The starting design is an antibody Fv directed at a carboxypeptidase regulatory-like domain-containing protein from Dyadobacter.

Starting design: VH: QITLKESGPTLVKPTQTLTLTCTFSGFSLTTPLVDFSWIRQPPGKALEWLALISFGDYKYNNPSLKSRLTVTKDTSKNQVVLTMTNMDPVDTATYYCARLVYRGKSDYWGQGTLVTVSS VL: DIQMTQSPSSLSTSVGDRVTITCRASQGISNNLAWYQQKPGKAPKLLIYEASMLESGVASRFSGSGSGTDFTFTISSLQPEDVATYFCQQLKNYPLTFGQGTKLEIK

Target, possibly a single domain of the protein: MRSAQSNSKPPSWSKLMVVLIWPLISLQGCDKLSRTSTVYGRVTEIGGAGVDSIDVTFSAYRSIADEKALIRVTTDKDGNYSGTVDVPKGYGTLTIIIPYSANPKFSKVYRGFEVYVNGDKTNDCCPSKIGGKTQYNFKLYK

This is the structural model for those sequences.
Amino acid sequence: MRSAQSNSKPPSWSKLMVVLIWPLISLQGCDKLSRTSTVYGRVTEIGGAGVDSIDVTFSAYRSIADEKALIRVTTDKDGNYSGTVDVPKGYGTLTIIIPYSANPKFSKVYRGFEVYVNGDKTNDCCPSKIGGKTQYNFKLYK
Amino acid sequence: QITLKESGPTLVKPTQTLTLTCTFSGFSLTTPLVDFSWIRQPPGKALEWLALISFGDYKYNNPSLKSRLTVTKDTSKNQVVLTMTNMDPVDTATYYCARLVYRGKSDYWGQGTLVTVSS
Amino acid sequence: DIQMTQSPSSLSTSVGDRVTITCRASQGISNNLAWYQQKPGKAPKLLIYEASMLESGVASRFSGSGSGTDFTFTISSLQPEDVATYFCQQLKNYPLTFGQGTKLEIK
């Protein structure tokens, strides 16, 4: 009585092998789960004038008590800022912070700010989309 | 409105495994910068932090109990679950779930559930 | 682990008195400290976060101060409804430990 040990499932493996040669491009197309994240915008006064030299800090969180600081960017002469980071795996949130108390120009001149995400005023500052672009604009008031 | 409610058995025998469920209302478990804690308090005694599961599914257990504790999250049911093995009469306590939000604020707590461990 | 030593363990005083409760951390925690009020049969209620920030809806007679290892919680003028046990908690490192509590009573 011959015990035939089947070596493999040739039809399934043959299809997979042909697909493997072809899918290098498909795997690149399926790699849409990039963690490269951009936050950009402007810091202005209510009247529209840009505010330069304002630091914007990017941080990632695993948990509330487990933060990783990523980068700090600074607004230019027109109040523009932009930062791009790769958010490490296992960090579920990217946040930006304007540390107004640490900037004498900000804390001496301004009492607060309005926040706009992708053009809409928000009270929820400032979680940002991992793997995409988020626009945060700030309007400072005296 | 945000609410949290603990549910599970109120009486457990020594050596048994306790499973407690915290059900959330008024927000999603996928909300960023929101973590979920389990805390207990023996009658008349101090609060003891047990475990936390983060919004990103990282888990942190009290080292004094870590081999006994498992915390999991079911986002489809808006639930966080604590499992505690090998229960003993000294584990008799009120068990709370709480949410921990940005800036270190445990702002909402469940009402608590008393779990008694006895024969 | 960061140990939180809270004192006194109990306190009995009069309506209108100033109440002071302290917590000491076994290592620096910056401002990562919260204060809670717990009335009998109830869950804890957050009063103070980041050592000194008053939670929304909390009476202004409650305050907190300190940074690093030494922290103080104050009730400026004790009211009858303030009878409770008070806890501190550090939020710097896991495990997120509590102080042992201070039971506050009125004479």
């Amino acid at each position: 009585m011959r015990s035939a040990q089947s070596n493999s499932k040739p039809p399934s493996w043959s299809k997979l092998m042909v697909v493997l040669i072809w899918p290098l491009i498909s795997l690149q197309g399926c790699d849409k789960l990039s963690r490269t994240s951009t936050v950009y915008g402007r810091v202005t006064e209510i009247g529209g004038a840009g505010v330069d030299s304002i630091d914007v800090t990017f941080s990632a969180y695993r948990s509330i008590a487990d933060e990783k600081a990523l980068i700090r960017v600074t607004t230019d002469k027109d109040g523009n800022y932009s930062g791009t980071v790769d958010v490490p795996k296992g960090y579920g949130t990217l946040t930006i912070i304007i540390p107004y108390s640490a900037n004498p120009k900000f804390s001496k001149v301004y009492r607060g700010f309005e926040v706009y995400v992708n053009g809409d005023k928000t009270n929820d500052c400032c979680p940002s989309k991992i793997g995409g672009k988020t626009q945060y604009n700030f309007k400072l008031y005296k | 409105q945000i609410t949290l409610k603990e549910s599970g058995p109120t009486l457990v025998k020594p050596t048994q495994t306790l499973t407690l469920t915290c059900t959330f209302s008024g927000f999603s478990l996928t909300t960023p910068l929101v973590d979920f804690s389990w805390i207990r308090q023996p009658p008349g005694k101090a609060l003891e932090w047990l475990a936390l599961i983060s919004f990103g599914d990282y888990k942190y257990n009290n080292p004094s109990l870590k081999s006994r504790l498992t915390v999991t999250k079911d986002t489809s049911k808006n639930q966080v679950v604590l499992t505690m093995t090998n229960m003993d009469p000294v584990d008799t306590a009120t068990y709370y779930c709480a949410r921990l939000v940005y800036r270190g604020k445990s702002d909402y707590w469940g009402q608590g559930t008393l779990v008694t461990v006895s024969s | 682990d960061i140990q939180m030593t809270q004192s006194p363990s109990s306190l009995s005083t009069s309506v209108g008195d100033r109440v002071t409760i302290t917590c000491r951390a076994s290592q620096g925690i910056s401002n990562n400290l919260a204060w809670y009020q717990q009335k009998p049969g109830k869950a804890p209620k957050l009063l103070i976060y980041e050592a000194s920030m008053l939670e929304s809806g909390v009476a202004s007679r409650f305050s907190g101060s300190g940074s690093g290892t030494d922290f103080t919680f104050t009730i400026s003028s004790l009211q009858p409804e303030d009878v409770a046990t008070y806890f501190c908690q550090q939020l710097k490192n896991y495990p997120l430990t509590f102080g042992q509590g201070t039971k506050l009573e009125i004479k």

Binder residues carry H: or L: for the heavy or light chain, numbered sequentially along each, and unprefixed residues are the target's. All structures here are predicted, and every effect on binding is computed from them rather than measured.

The Fv sits mainly on the target stretch from Y61 to A65. H:L33, H:D35 and H:L100 surround I64, while H:F55 lies against Y61, R62, S63 and T93. H:D35, H:S54 and H:Y58 hydrogen-bond to the backbones of I64, R62 and G90, respectively. H:P32 rests on P127, and L:Y94 bonds to S63 and leans on A65.

## Step 1

Q: H:V101, in CDR-H3, only grazes I64. Does H:V101T compromise predicted binding relative to the starting design, our first baseline?

A: No, it roughly matches it, so the baseline stays. Threonine grazes I64 too, and swapping a methyl for a hydroxyl probably matters little at so marginal a contact.

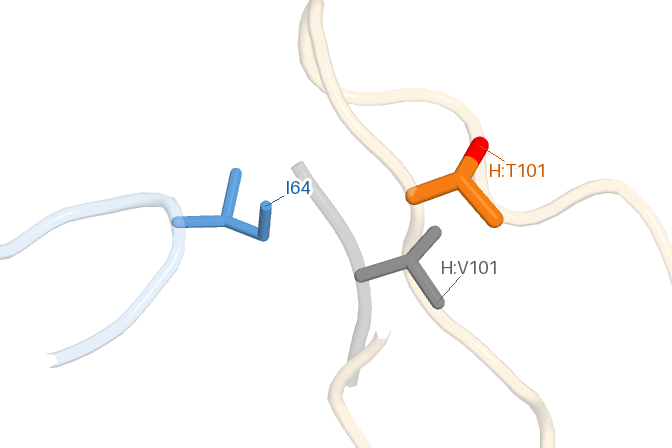
H:V101T beside I64, with the old side chain gray, the new one orange and the target blue. These views use one predicted model apiece and draw its polar contacts as dashes; the description keeps to bonds found in a majority of the models.

## Step 2

Q: H:Y60, in CDR-H2, rests against S63. What does H:Y60L predict for target engagement?

A: Probably no change, and it is not kept. Leucine scarcely reaches S63. Nearby, H:L33 and H:D35 loosen against I64, but the first gains P127 and the second a hydrogen bond to Y61, so gains and losses may cancel.

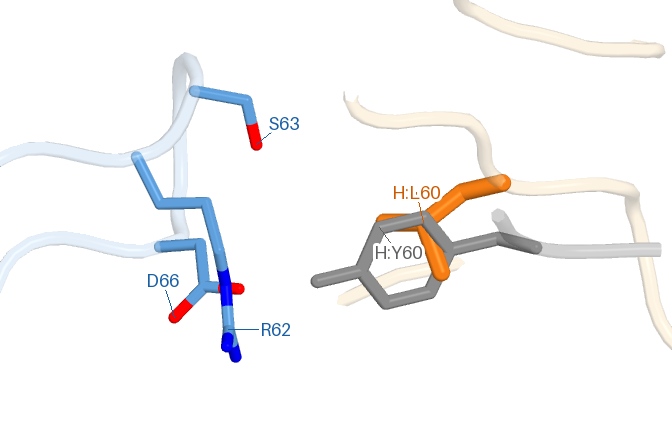
H:Y60L with R62, S63 and D66.

## Step 3

Q: In CDR-H3, H:L100 presses on I64 and H:G104 brushes it. A colleague expects H:L100Q/H:G104E to bind more poorly than the baseline. Is that so?

A: Yes, predicted binding is weaker, and the pair is dropped. The variant cannot be placed reliably, so its contacts are unknown. Polar side chains may suit the hydrophobic I64 poorly, though neither mutation can be blamed alone.

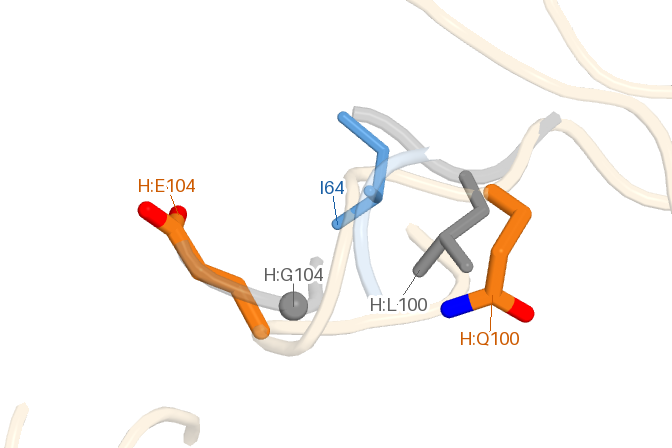
H:L100Q/H:G104E near I64, with the variant laid onto the earlier pose.

## Step 4

Q: H:R103, in CDR-H3, makes only glancing contact with I64. Is H:R103Y enhancing, neutral or detrimental for predicted affinity?

A: Enhancing, and it becomes the baseline. The pose shifts, and tyrosine settles against the strand residues I97 and F113 while hydrogen-bonding to the backbone of I98. This hydrophobic patch plausibly suits an aromatic ring with a polar tip better than a charged arginine.

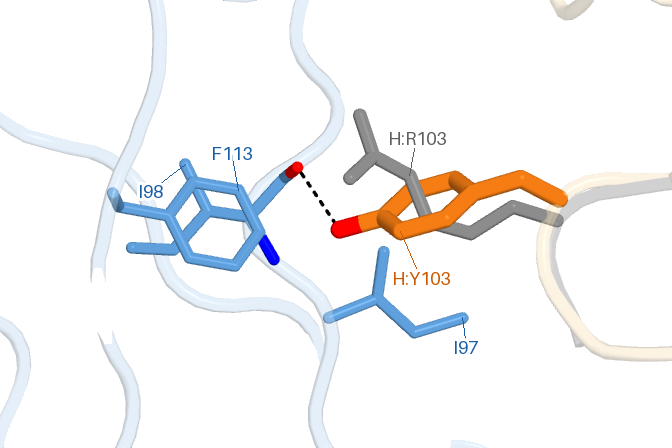
H:R103Y with I97, I98 and F113, with the old binder laid onto the new pose.

## Step 5

Q: L:S30, in CDR-L1, has no lasting contact with the target. Does L:S30T compromise modelled binding?

A: No, it is about level with the baseline, which stands. Threonine also stays clear of the target, so its extra methyl presumably has nothing to engage.

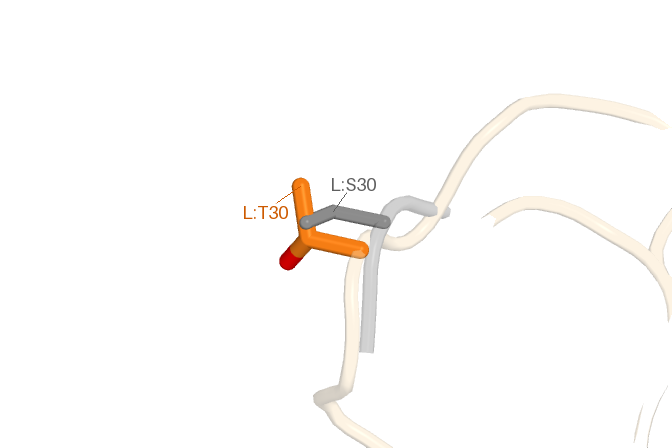
L:S30T, with no target residue near enough to draw.

## Step 6

Q: H:G56 in CDR-H2 has no stable contact, H:V101 grazes I64, and L:S52 in CDR-L2 brushes S101. What should we expect of H:G56D/H:V101T/L:S52G?

A: Stronger engagement is predicted, and all three carry forward. H:D56 just reaches G92, H:T101 still grazes I64, L:G52 makes no regular contact, and H:F55 comes off R62. These contacts do not explain the gain. H:V101T was neutral alone, but on an earlier baseline.

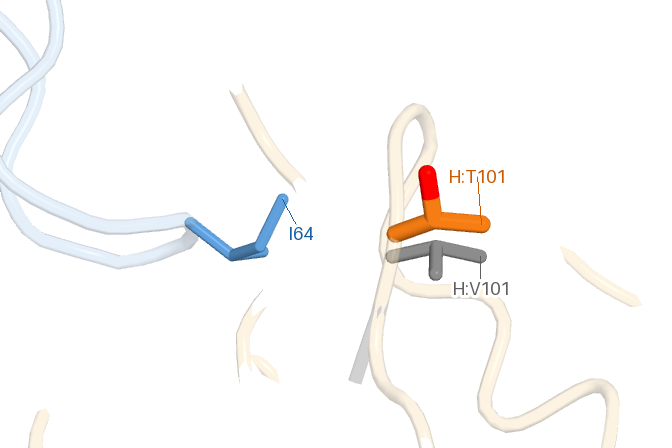
H:V101T, one of this step's mutations, beside I64.

## Step 7

Q: L:S30 still sits away from the target. Is a colleague justified in expecting L:S30T to bind more poorly on this baseline?

A: No, predicted binding is comparable, and serine stays. Threonine again finds no partner. H:F55 regains R62 without evident benefit, suggesting that this contact counts for little.

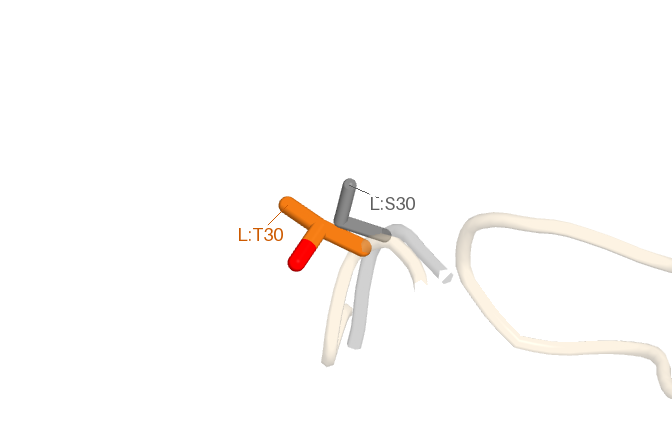
L:S30T, with no target residue within drawing range.

## Step 8

Q: H:L100 lies against I64, and L:N31 in CDR-L1 hydrogen-bonds to the helix residue S101. How would you classify the computed effect of H:L100I/L:N31S on affinity?

A: Enhancing, so both join the baseline. Isoleucine keeps the I64 contact, serine only skims S101, and H:L33 picks up T93. A better hydrophobic fit may outweigh the lost hydrogen bond, but neither mutation is tested alone.

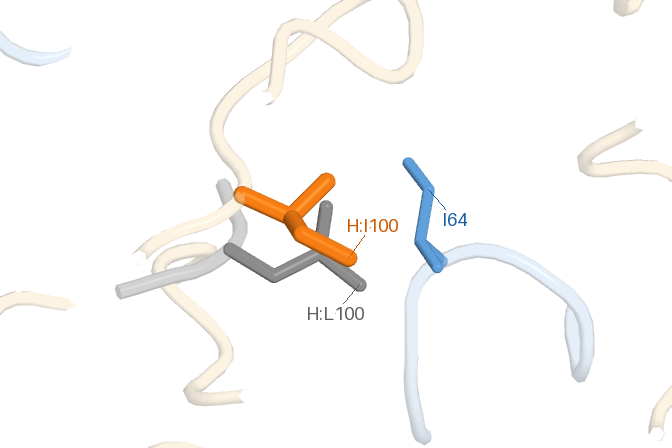
H:L100I beside I64.

## Step 9

Q: H:F55, in CDR-H2, covers Y61 and T93, while L:S31 skims S101. Does H:F55M/L:S31I compromise predicted binding?

A: Yes, and the pair is set aside. Methionine loses Y61 and hardly meets T93, while isoleucine only brushes Y100, S101 and A102. H:S54 gains contact with S63. Losing a flat ring against the target's strands is a likely cost, although the light-chain mutation may contribute.

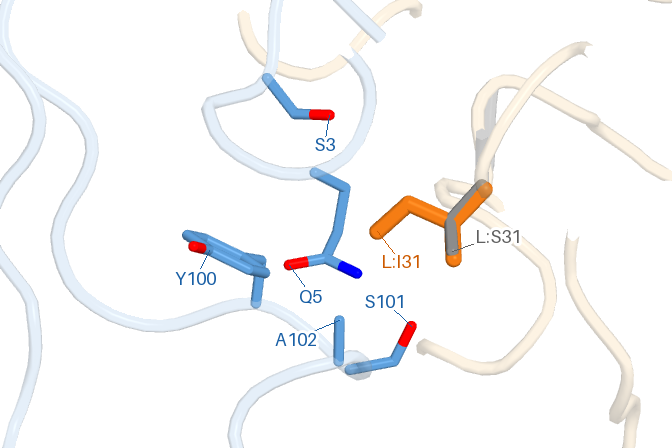
L:S31I with S3, Q5, Y100, S101 and A102.

## Step 10

Q: L:G52 now lightly touches Y100. What is the predicted consequence of reverting it with L:G52S?

A: Probably no change in engagement, so glycine remains. Serine holds no consistent contact, H:Y103 gains Y100, and L:M53 loses F106. Glycine therefore seems dispensable, which points tentatively toward H:G56D in step 6 without isolating it.

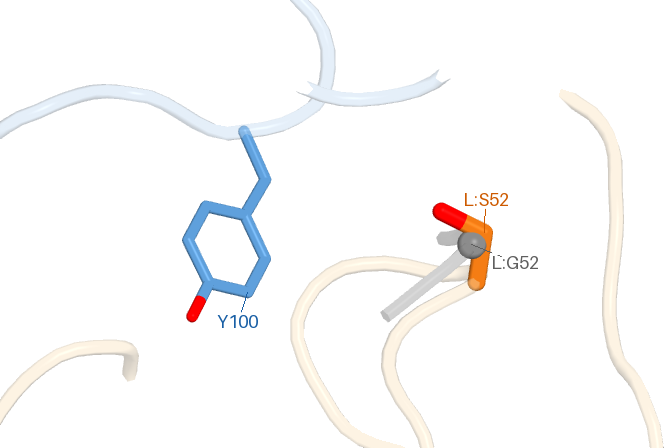
L:G52S beside Y100.

## Step 11

Q: L:G52 brushes Y100, and its CDR-L2 neighbour L:M53 nestles against the helical residues Y100 and F106. A colleague predicts poorer binding for L:G52S/L:M53R. Do you agree?

A: Yes, modelled binding is weaker, and the baseline holds. Serine brushes Y100, arginine keeps Y100 but not F106, and H:Y103 loses F113. Since L:G52S alone is neutral, arginine is the likely cause. The F106 contact also goes in step 10 without harm, so the trouble may be a charge disturbing this aromatic patch.

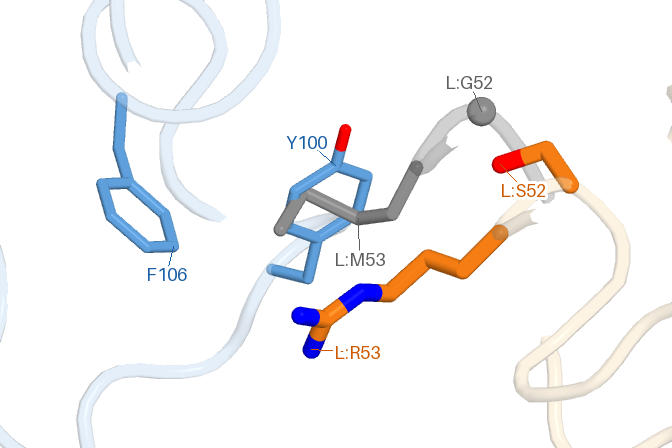
L:G52S/L:M53R with Y100 and F106.

## Step 12

Q: H:T31, in CDR-H1, rests on the loop residue D124, and L:G52 brushes Y100. Is H:T31R/L:G52E predicted to be enhancing, neutral or detrimental?

A: Neutral, and neither is kept. Arginine forms a salt bridge with D124, while glutamate only grazes Y100. H:S54 gains S63 and H:L33 loses T93. The bridge may merely repay the cost of desolvating and ordering a long, charged side chain.

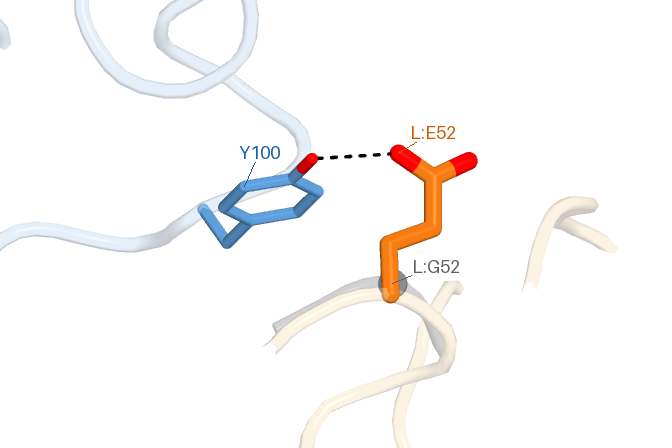
L:G52E beside Y100.

## Step 13

Q: H:D35, in CDR-H1, contacts S63 and hydrogen-bonds to Y61 and the I64 backbone. H:Y103 sits on I97, I98 and F113, and L:E50 in CDR-L2 skims Y100. Does H:D35G/H:Y103L/L:E50L compromise computed binding?

A: Yes, severely, and it is discarded. In a different pose, glycine only grazes I64, H:L103 retains just I97, and L:L50 has no stable partner. Removing hydrogen bonds at two separate sites probably unseats the Fv, though each mutation's share is unknown.

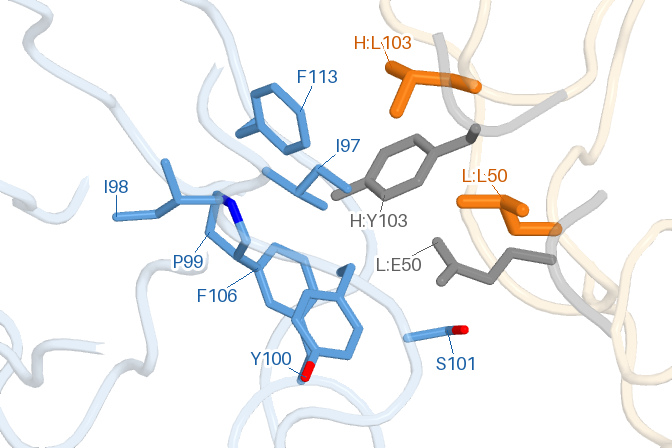
H:Y103L/L:E50L with I97 through S101, F106 and F113.

## Step 14

Q: H:D35 bonds to Y61 and I64. In CDR-H2, H:D56 just reaches G92, and H:Y58 lies along R62 and bonds to the G90 backbone. What do you predict for H:D35G/H:D56N/H:Y58F?

A: Probably far weaker engagement, so the baseline is unchanged. The Fv docks differently, with asparagine against S63 and neither glycine nor phenylalanine holding the target. Losing the carboxylate and the hydroxyl plausibly removes polar anchors. H:D35G is shared with step 13, making it a suspect but not a proven cause.

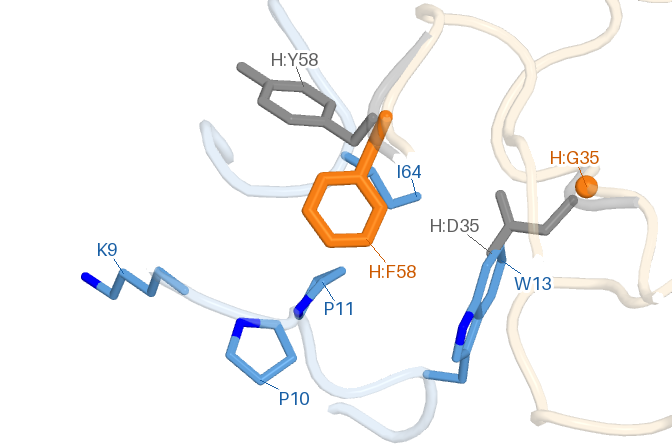
H:D35G/H:Y58F with K9, P10, P11, W13 and I64, with the old binder laid onto the new pose.

## Step 15

Q: H:Y60 now contacts and hydrogen-bonds to both S63 and D66, while H:Y103 holds I97, I98 and F113. Would H:Y60K/H:Y103L bind more poorly, as a colleague expects?

A: Yes, predicted binding falls, and both tyrosines stay. Lysine finds no lasting contact, and leucine keeps only I97. H:S54 and H:Y58 lose their backbone bonds, with H:Y58 moving to S63 and D66. Either mutation could be responsible, since the tolerance for H:Y60L in step 2 dates from before that tyrosine made these hydrogen bonds.

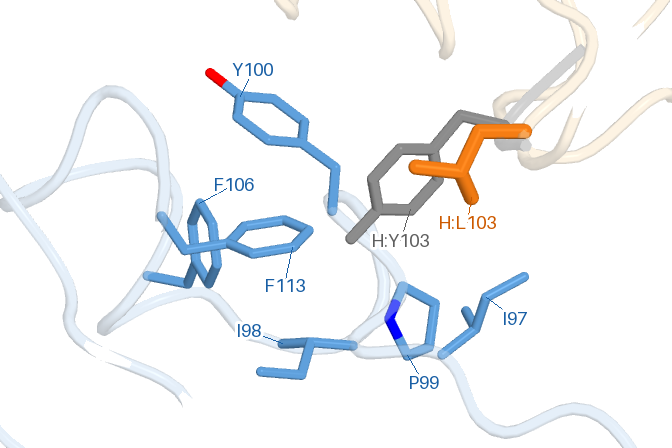
H:Y103L with I97 through Y100, F106 and F113.

## Step 16

Q: H:S54, in CDR-H2, bonds to the R62 backbone, and H:Y103 to that of I98. How does H:S54Y/H:Y103W rate for modelled affinity?

A: Strongly detrimental, and it is not adopted. The pose changes, putting H:Y54 against W13 and I64 and leaving tryptophan with only I97. Both backbone bonds vanish. The larger side chains may not fit the earlier arrangement, but their effects cannot be separated.

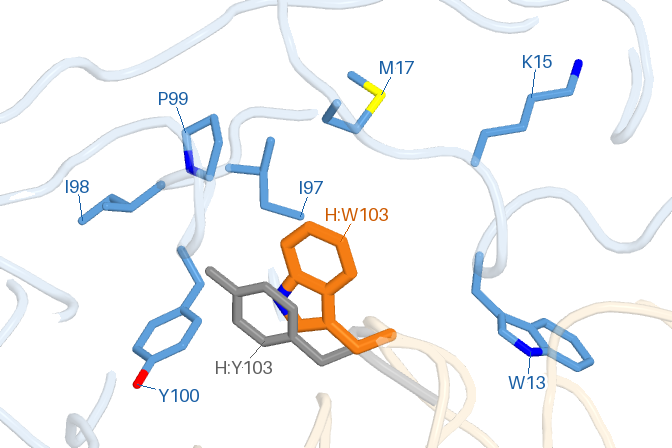
H:Y103W with W13, K15, M17 and I97 through Y100, with the old binder laid onto the new pose.

## Step 17

Q: H:D35 bonds to Y61 and I64, H:Y60 bonds to S63 and D66, and H:Y102 in CDR-H3 rests on I97 and C125. Does H:D35W/H:Y60W/H:Y102F compromise predicted binding?

A: Yes, greatly, so the baseline stands. In an altered pose, both tryptophans meet I64, and H:W35 also meets W13, without the former hydrogen bonds. Phenylalanine keeps I97 and C125, so bulk at the two polar sites seems the likelier problem.

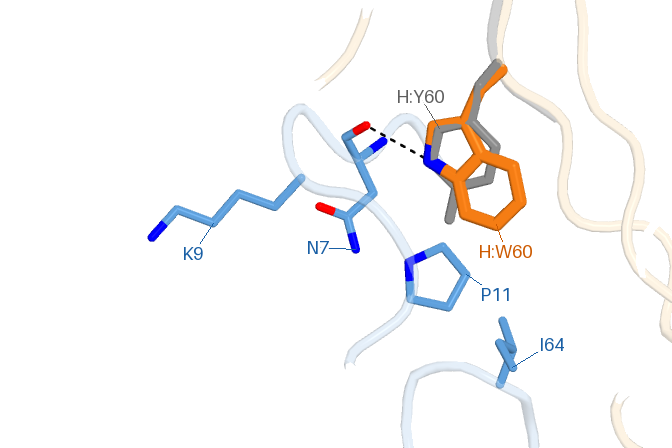
H:Y60W with N7, K9, P11 and I64, with the old binder laid onto the new pose.

## The final design and what the target wants

The best design is the baseline from step 8, carrying H:G56D/H:L100I/H:V101T/H:R103Y/L:N31S/L:S52G. It is predicted to bind far better than the start, with a confidently modelled interface.

Final design: VH: QITLKESGPTLVKPTQTLTLTCTFSGFSLTTPLVDFSWIRQPPGKALEWLALISFDDYKYNNPSLKSRLTVTKDTSKNQVVLTMTNMDPVDTATYYCARITYYGKSDYWGQGTLVTVSS VL: DIQMTQSPSSLSTSVGDRVTITCRASQGISSNLAWYQQKPGKAPKLLIYEAGMLESGVASRFSGSGSGTDFTFTISSLQPEDVATYFCQQLKNYPLTFGQGTKLEIK

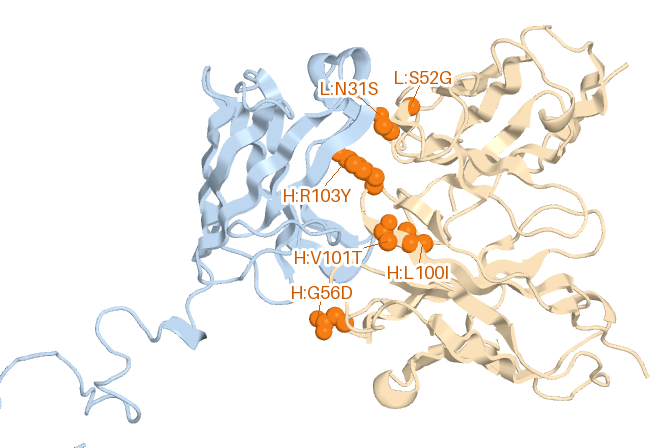
The final complex, with the target pale blue, the binder pale orange and side chains that differ from the start as orange spheres.

The predictions favor a polar grip on the Y61 to D66 stretch, with aspartate at H:35, a small serine at H:54, and tyrosines at H:58, H:60 and L:94. Around it they favor hydrophobic support, with H:L33 and H:F55 on Y61 and T93, and H:I100 on I64. Most of this rests on contacts and combined mutations.

The clearest single preference is tyrosine at H:103, which covers I97 and F113 and bonds to the I98 backbone. Beside it, H:Y102 lies on I97 and C125, and the uncharged L:M53 suits Y100 and F106. The substitutions tried at L:30, L:52 and H:101 appear to matter little, and the variant with a salt bridge to D124 brings no predicted gain.

The predictions argue against charge at L:53 and, less directly, against polar replacements at H:100 and H:104, giving up H:F55 or H:Y103, stripping the side chain from H:35, or crowding H:35, H:54 and H:60 with larger rings.